# Designing a minibinder for a bacterial nucleotidyltransferase domain

How can one small binder complement a surface that is greasy in some places and charged in others? This site on a bacterial polymerase beta nucleotidyltransferase domain-containing protein mixes leucines with clustered aspartates and several basic side chains. Covering leucine is generally favorable, but covering a charge is costly unless a partner replaces the displaced water.

Target sequence: MNDGLKDRHRKAITAILTANPRVERAVLFGSRAMGTFTPTSDVDIALFGDRLTLDDQAQLAEAIGDLSMPQRIDLLLHRRITNEKLLAHIEQYGVEWPLSAG

Starting binder: NRRERRRRKRERLEAIYIQLQQAFIAALVVFLEAGGRDPALDASAESARRLWREQLKRVRRERLREEREEAADADDDDD

All structures and outcomes here come from computation, not experiment. The binder meets the target with two helices and their connecting loop. Each design modifies the current lead, initially the starting binder, and its substitutions are kept only if it ranks better. Residues belong to the binder unless marked as the target's.

1. Problem: What does E14K+L28I+L32Y, all in helix 1, do? Solution: The design ranks far worse. K14 adds a salt bridge to target D55, I28 remains peripheral, and Y32 adds a hydrogen bond to target D44. However, the G36 backbone loses its hydrogen bond to target T36. The larger tyrosine may displace the loop, though its effect is not isolated.

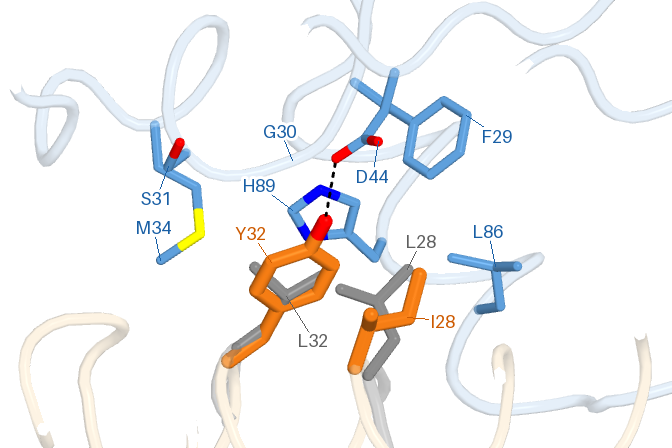
L32Y and L28I near target F29, G30, M34, D44 and H89, with old side chains gray, new ones orange and target residues blue. In every panel, a dashed line is a polar contact in that particular model; the discussion ignores those that don't recur across predictions.

2. Problem: How does G36L+R49S+L56S, in the loop and helix 2, fare? Solution: It ranks far worse, and cannot be placed reliably on the target. Possible causes are the loss of glycine's flexibility, of R49's salt bridges to target D42, D44 and D74, and of L56's packing against target Q57 and A58.

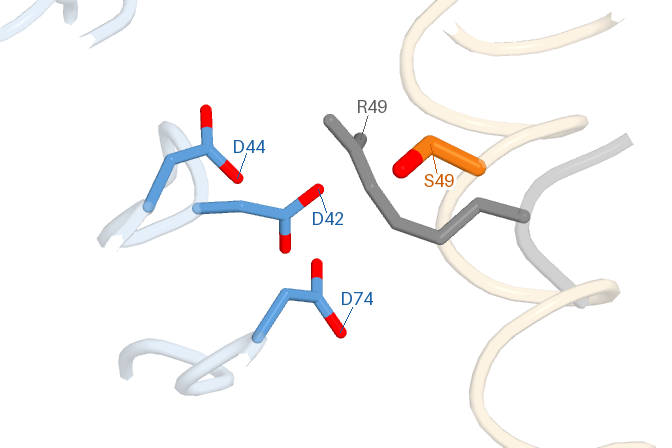
R49S, superimposed on the earlier pose, with target D42, D44 and D74.

3. Problem: What follows from R60H in helix 2? Solution: The ranking is about unchanged. Histidine still lies against target A58 and Q59 but gives up salt bridges to target D55 and E62, which seem to add little in this background.

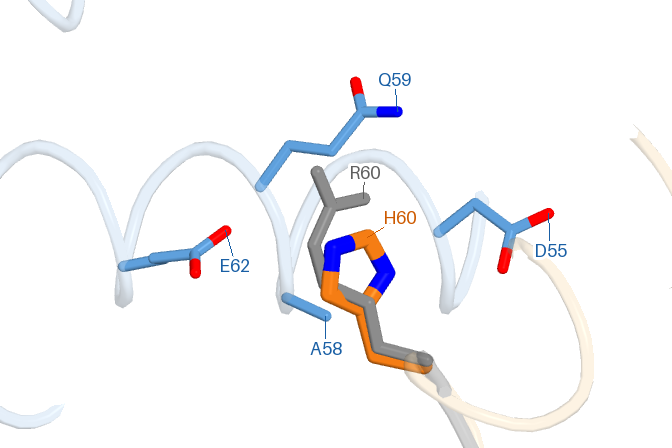
R60H with target D55, A58, Q59 and E62.

4. Problem: Where does I25W+R53N+L56K, spanning both helices, rank? Solution: Far worse than the current lead. W25 reaches additional target residues, R80, I81 and T82, but N53 loses the salt bridge to target D74 and K56 only grazes target Q57. A wider footprint at one position need not improve the whole interface.

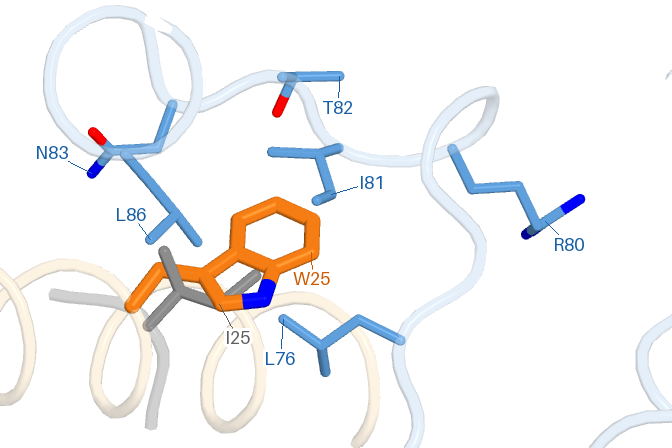
I25W among target L76, R80, I81, T82, N83 and L86.

5. Problem: What does W52F in helix 2 do? Solution: This design ranks better and becomes the current lead. Phenylalanine stays against target L76 and leaves target D74. Meanwhile R10 pairs with target D55, Y17 packs against target Q57, and F24 meets target L76. The smaller ring may let helix 1 settle closer.

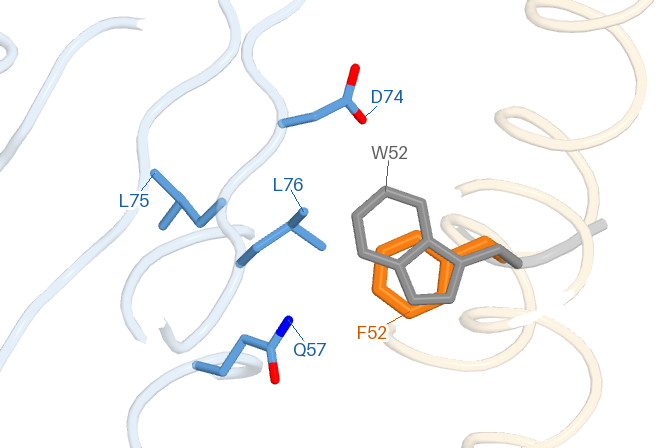
W52F with target Q57, D74, L75 and L76.

6. Problem: How does R60H fare with F52 present? Solution: It ranks worse. Histidine keeps its packing against target A58 and Q59 but loses both packing and a salt bridge with target E62. Comparison with design 3 suggests that arginine's value here depends on the surrounding interface.

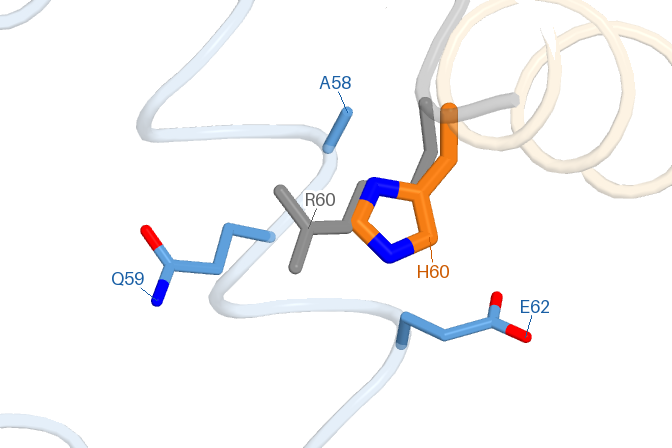
R60H beside target A58, Q59 and E62.

7. Problem: What is the effect of R37M in the connecting loop? Solution: The design ranks worse. Both side chains rest against target T36, so the local contact offers no explanation. Distant contacts disappear, including R10's salt bridge to target D55, hinting at an indirect effect.

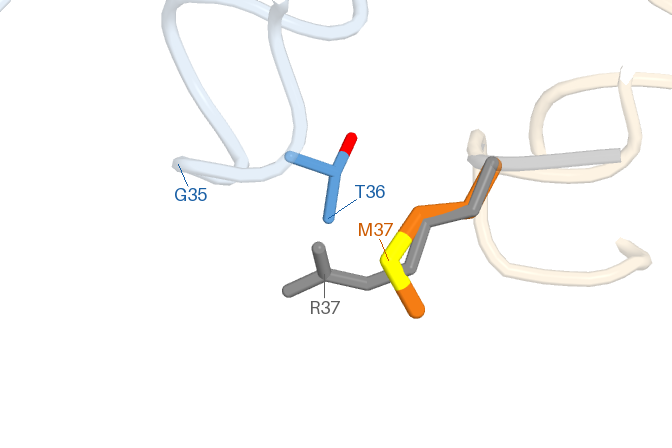
R37M beside target G35 and T36.

8. Problem: How does F31V+E33D+R49V, across both helices, compare? Solution: It ranks worse, and the binder shifts. D33 still pairs with target K85, and V31 gives up only a marginal contact with target S31. V49 abandons target D42, D44 and D74, plausibly the main cost, since valine cannot offset their charge.

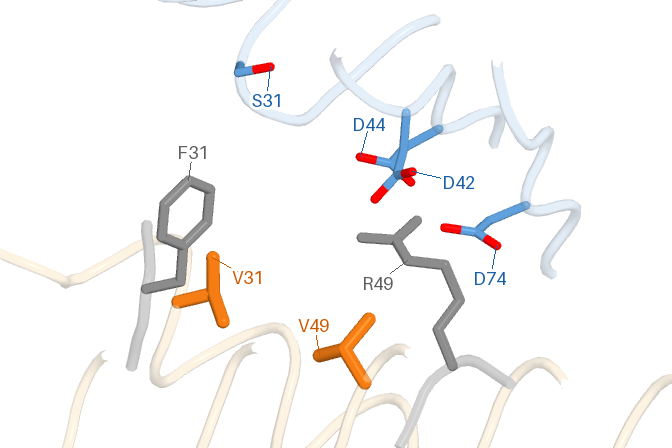
R49V and F31V with target S31, D42, D44 and D74.

9. Problem: What comes of R49K+V59L+D76G, in helix 2 and the tail? Solution: The combination ranks better, so all three join F52 in the current lead. Lysine preserves the salt bridges to target D42, D44 and D74. L59 only brushes target L54, D55 and A58, and position 76 has no stable contact before or after. F52 loses its packing against target L76. These contacts do not explain the gain, and no single substitution can claim it.

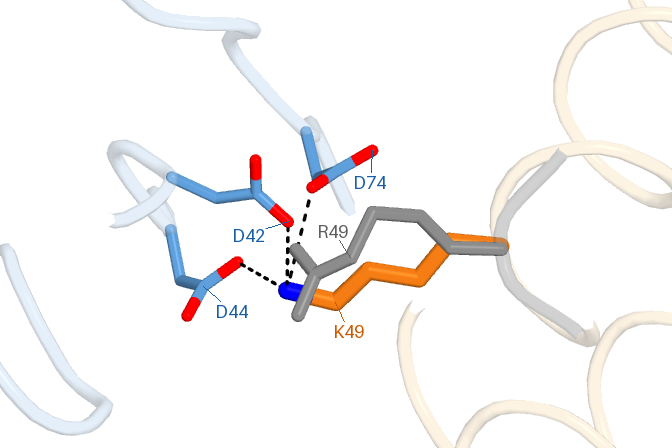
R49K facing target D42, D44 and D74.

10. Problem: What happens with E33K+F52A+R60T, on both helices? Solution: It ranks far worse, with no dependable binding geometry predicted. K33 would face a like charge in target K85, alanine removes the ring at 52, and threonine cannot form a salt bridge with target E62. Any of these could contribute.

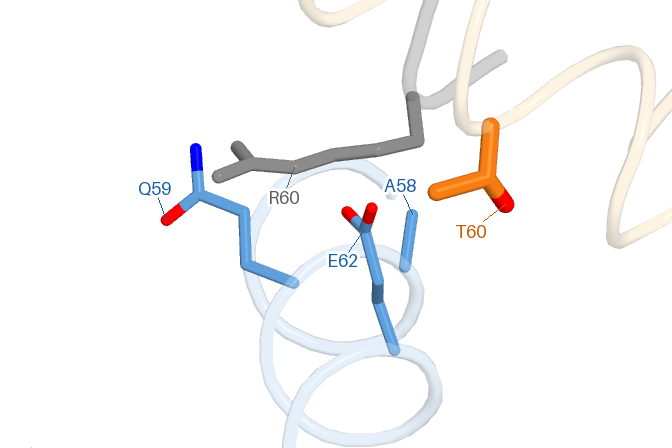
R60T with target A58, Q59 and E62.

11. Problem: How does Y17F+F24D in helix 1, together with E46Q in helix 2, fare? Solution: The design ranks far worse. Q46 replaces a like-charge approach to target D42 with a hydrogen bond, but F17 loses its hold on target Q57 and D24 leaves target L76. Putting a carboxylate where a ring covered leucine is a likely penalty.

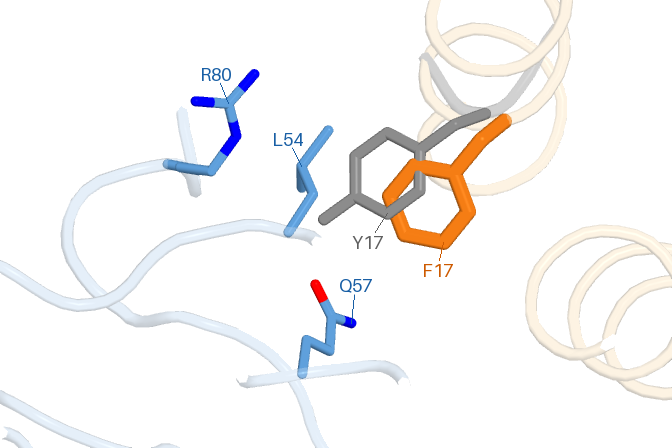
Y17F near target L54, Q57 and R80.

12. Problem: Where does E33L+E46Q+R60K, across the two helices, rank? Solution: Far worse. Q46 again hydrogen bonds to target D42. L33 touches target K85 without pairing with its charge, while K60 keeps the salt bridge to target E62 but leaves target A58 and Q59. Either loss may matter, and Q46 itself is not cleared.

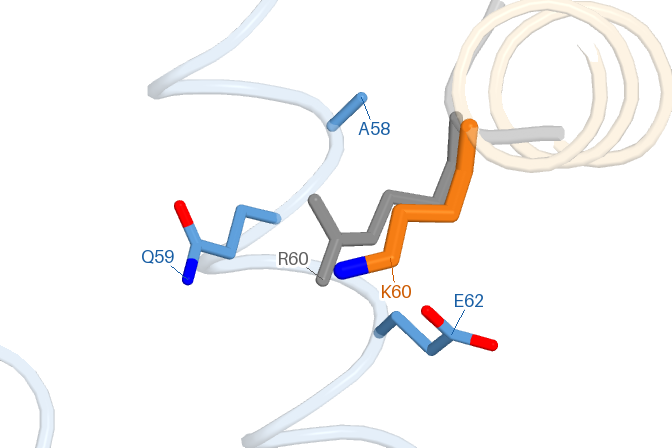
R60K with target A58, Q59 and E62.

13. Problem: What does I18E+V29D+L32N do along helix 1? Solution: It ranks far worse. E18 gains a salt bridge to target R80, but D29 loses packing against target K85 and L86, and N32 against target G30, M34 and H89. This stretch appears to prefer nonpolar side chains, which shed water more cheaply.

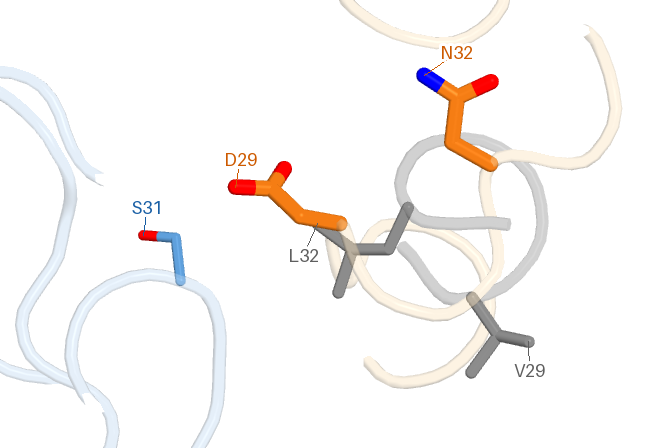
L32N and V29D near target S31, with the earlier binder superimposed on the new pose.

14. Problem: What is the effect of Q21T in helix 1? Solution: This single substitution ranks far worse. Glutamine lies against target L76, which the shorter, branched threonine scarcely reaches. The binder shifts, losing contacts with target D55, M34 and T36, so Q21 may help seat the whole helix.

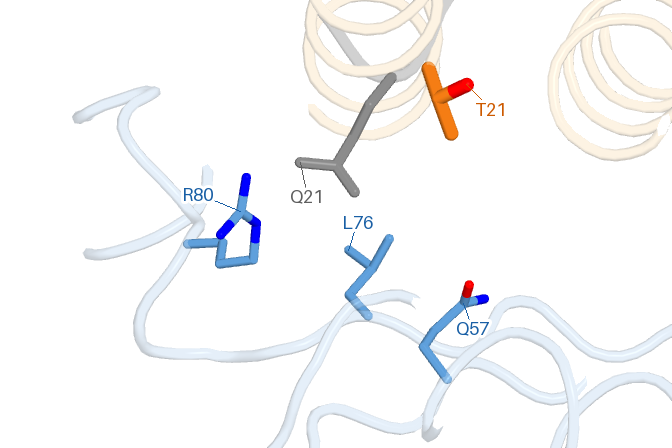
Q21T with target Q57, L76 and R80.

15. Problem: How does Y17L in helix 1 compare? Solution: It ranks about level, and the current lead stays. Leucine still covers target L54, while Q21 takes over hydrogen bonding to target Q57. The tyrosine therefore seems replaceable.

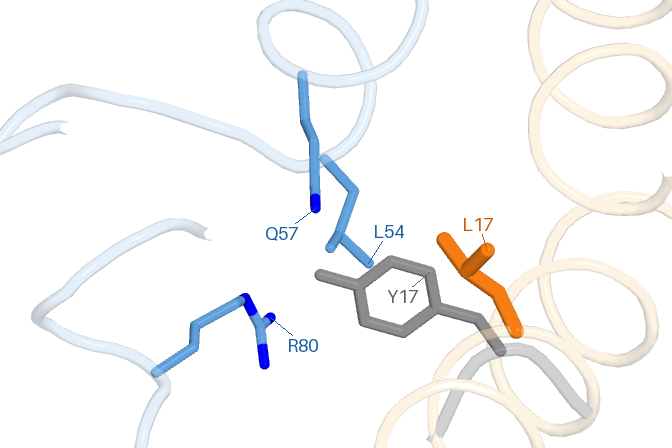
Y17L beside target L54, Q57 and R80.

16. Problem: What follows from F52N+R53Q+L56Y in helix 2? Solution: The design ranks far worse. Neither N52 nor Q53 holds a stable contact, so R53's salt bridges to target D42 and D74 are gone. Y56 retains target A58 but loses target Q57. Poorer charge pairing and poorer fit may both contribute.

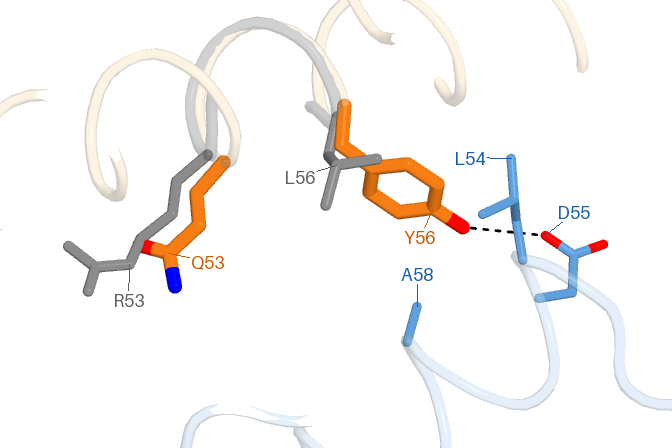
L56Y and R53Q with target L54, D55 and A58, the earlier binder superimposed on the new pose.

17. Problem: How does Y17M+R53D+R63H, on both helices, fare? Solution: It ranks far worse and adopts a different pose. D53 pairs with target R72 instead of the aspartates, while M17 and H63 disengage. Reversing the charge near an acidic cluster may help drive the rearrangement.

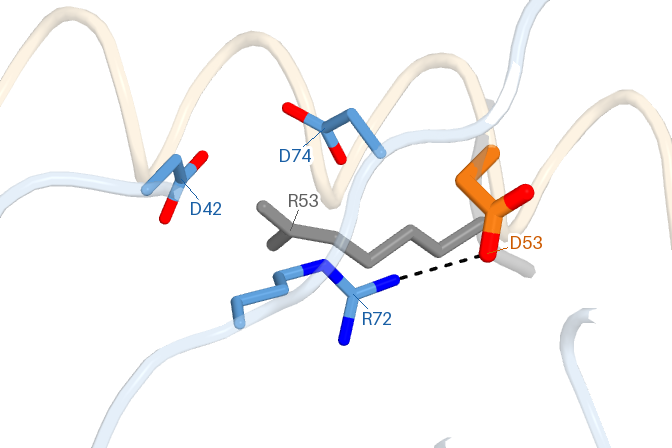
R53D with target D42, R72 and D74.

18. Problem: What comes of Y17L+K49R+R63S, spanning both helices? Solution: The result ranks far worse, with a shifted pose. R49 keeps the aspartate salt bridges, but S63 loses target D55 and L17 leaves target L54. Since Y17L alone is tolerated, suspicion falls on the other substitutions or on their combination with it.

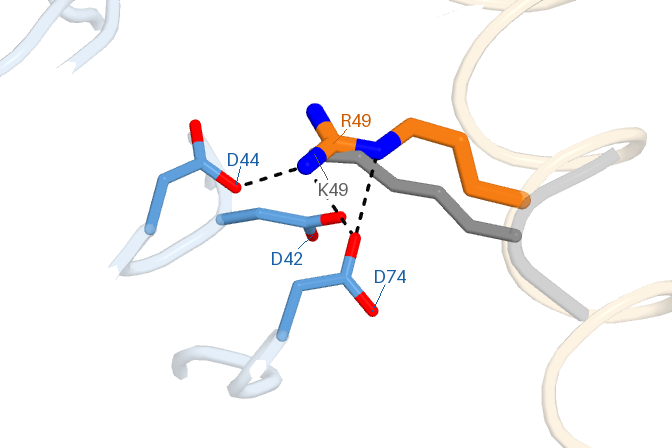
K49R facing target D42, D44 and D74.

19. Problem: What does R10T+R37K+R60K, in both helices and the loop, do? Solution: It ranks far worse. T10 loses the salt bridge to target D55, K37 still touches target T36, and K60 again keeps target E62 while leaving target A58 and Q59. Lysine may be an incomplete replacement at 60, although it is never tested alone.

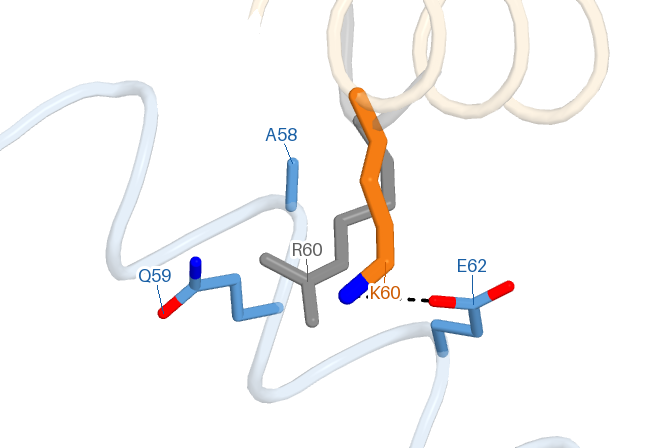
R60K beside target A58, Q59 and E62.

The best design overall is design 9, carrying R49K+W52F+V59L+D76G. It ranks far better than the start, and its interface is predicted with confidence.

Final sequence: NRRERRRRKRERLEAIYIQLQQAFIAALVVFLEAGGRDPALDASAESAKRLFREQLKRLRRERLREEREEAADADGDDD

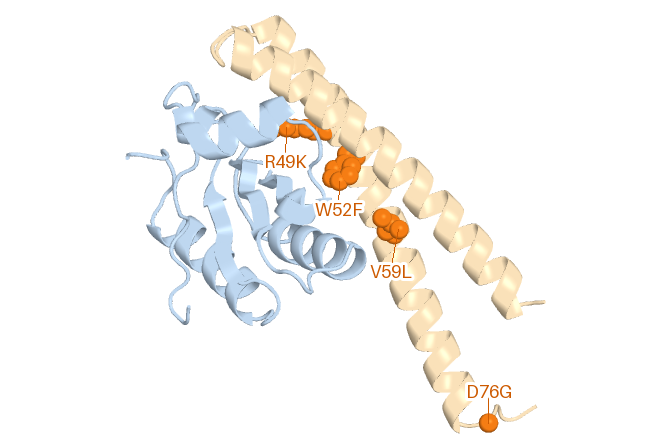
The final complex, with the target pale blue, the binder pale orange and side chains that differ from the start as orange spheres.

The predictions favor a largely nonpolar face on helix 1: tyrosine or leucine at 17 against target L54, F24 and I25 against target L76, V29 against target L86, and L32 against target M34 and H89. They also favor keeping Q21 beside target L76, E33 opposite target K85, and G36 and R37 beside target T36. On helix 2, they prefer phenylalanine to tryptophan at 52 and retain leucine at 56. Long basic side chains meet the acids: K49 and R53 at the target's D42, D44 and D74 cluster, R60 at target E62, and R10 and R63 at target D55.

Single substitutions argue most directly against threonine at 21, methionine at 37 and, once F52 is present, histidine at 60. Less certainly, because the evidence comes from combinations, the predictions disfavor making the nonpolar face polar or removing positive charges opposite the target's acids, even when new contacts appear elsewhere.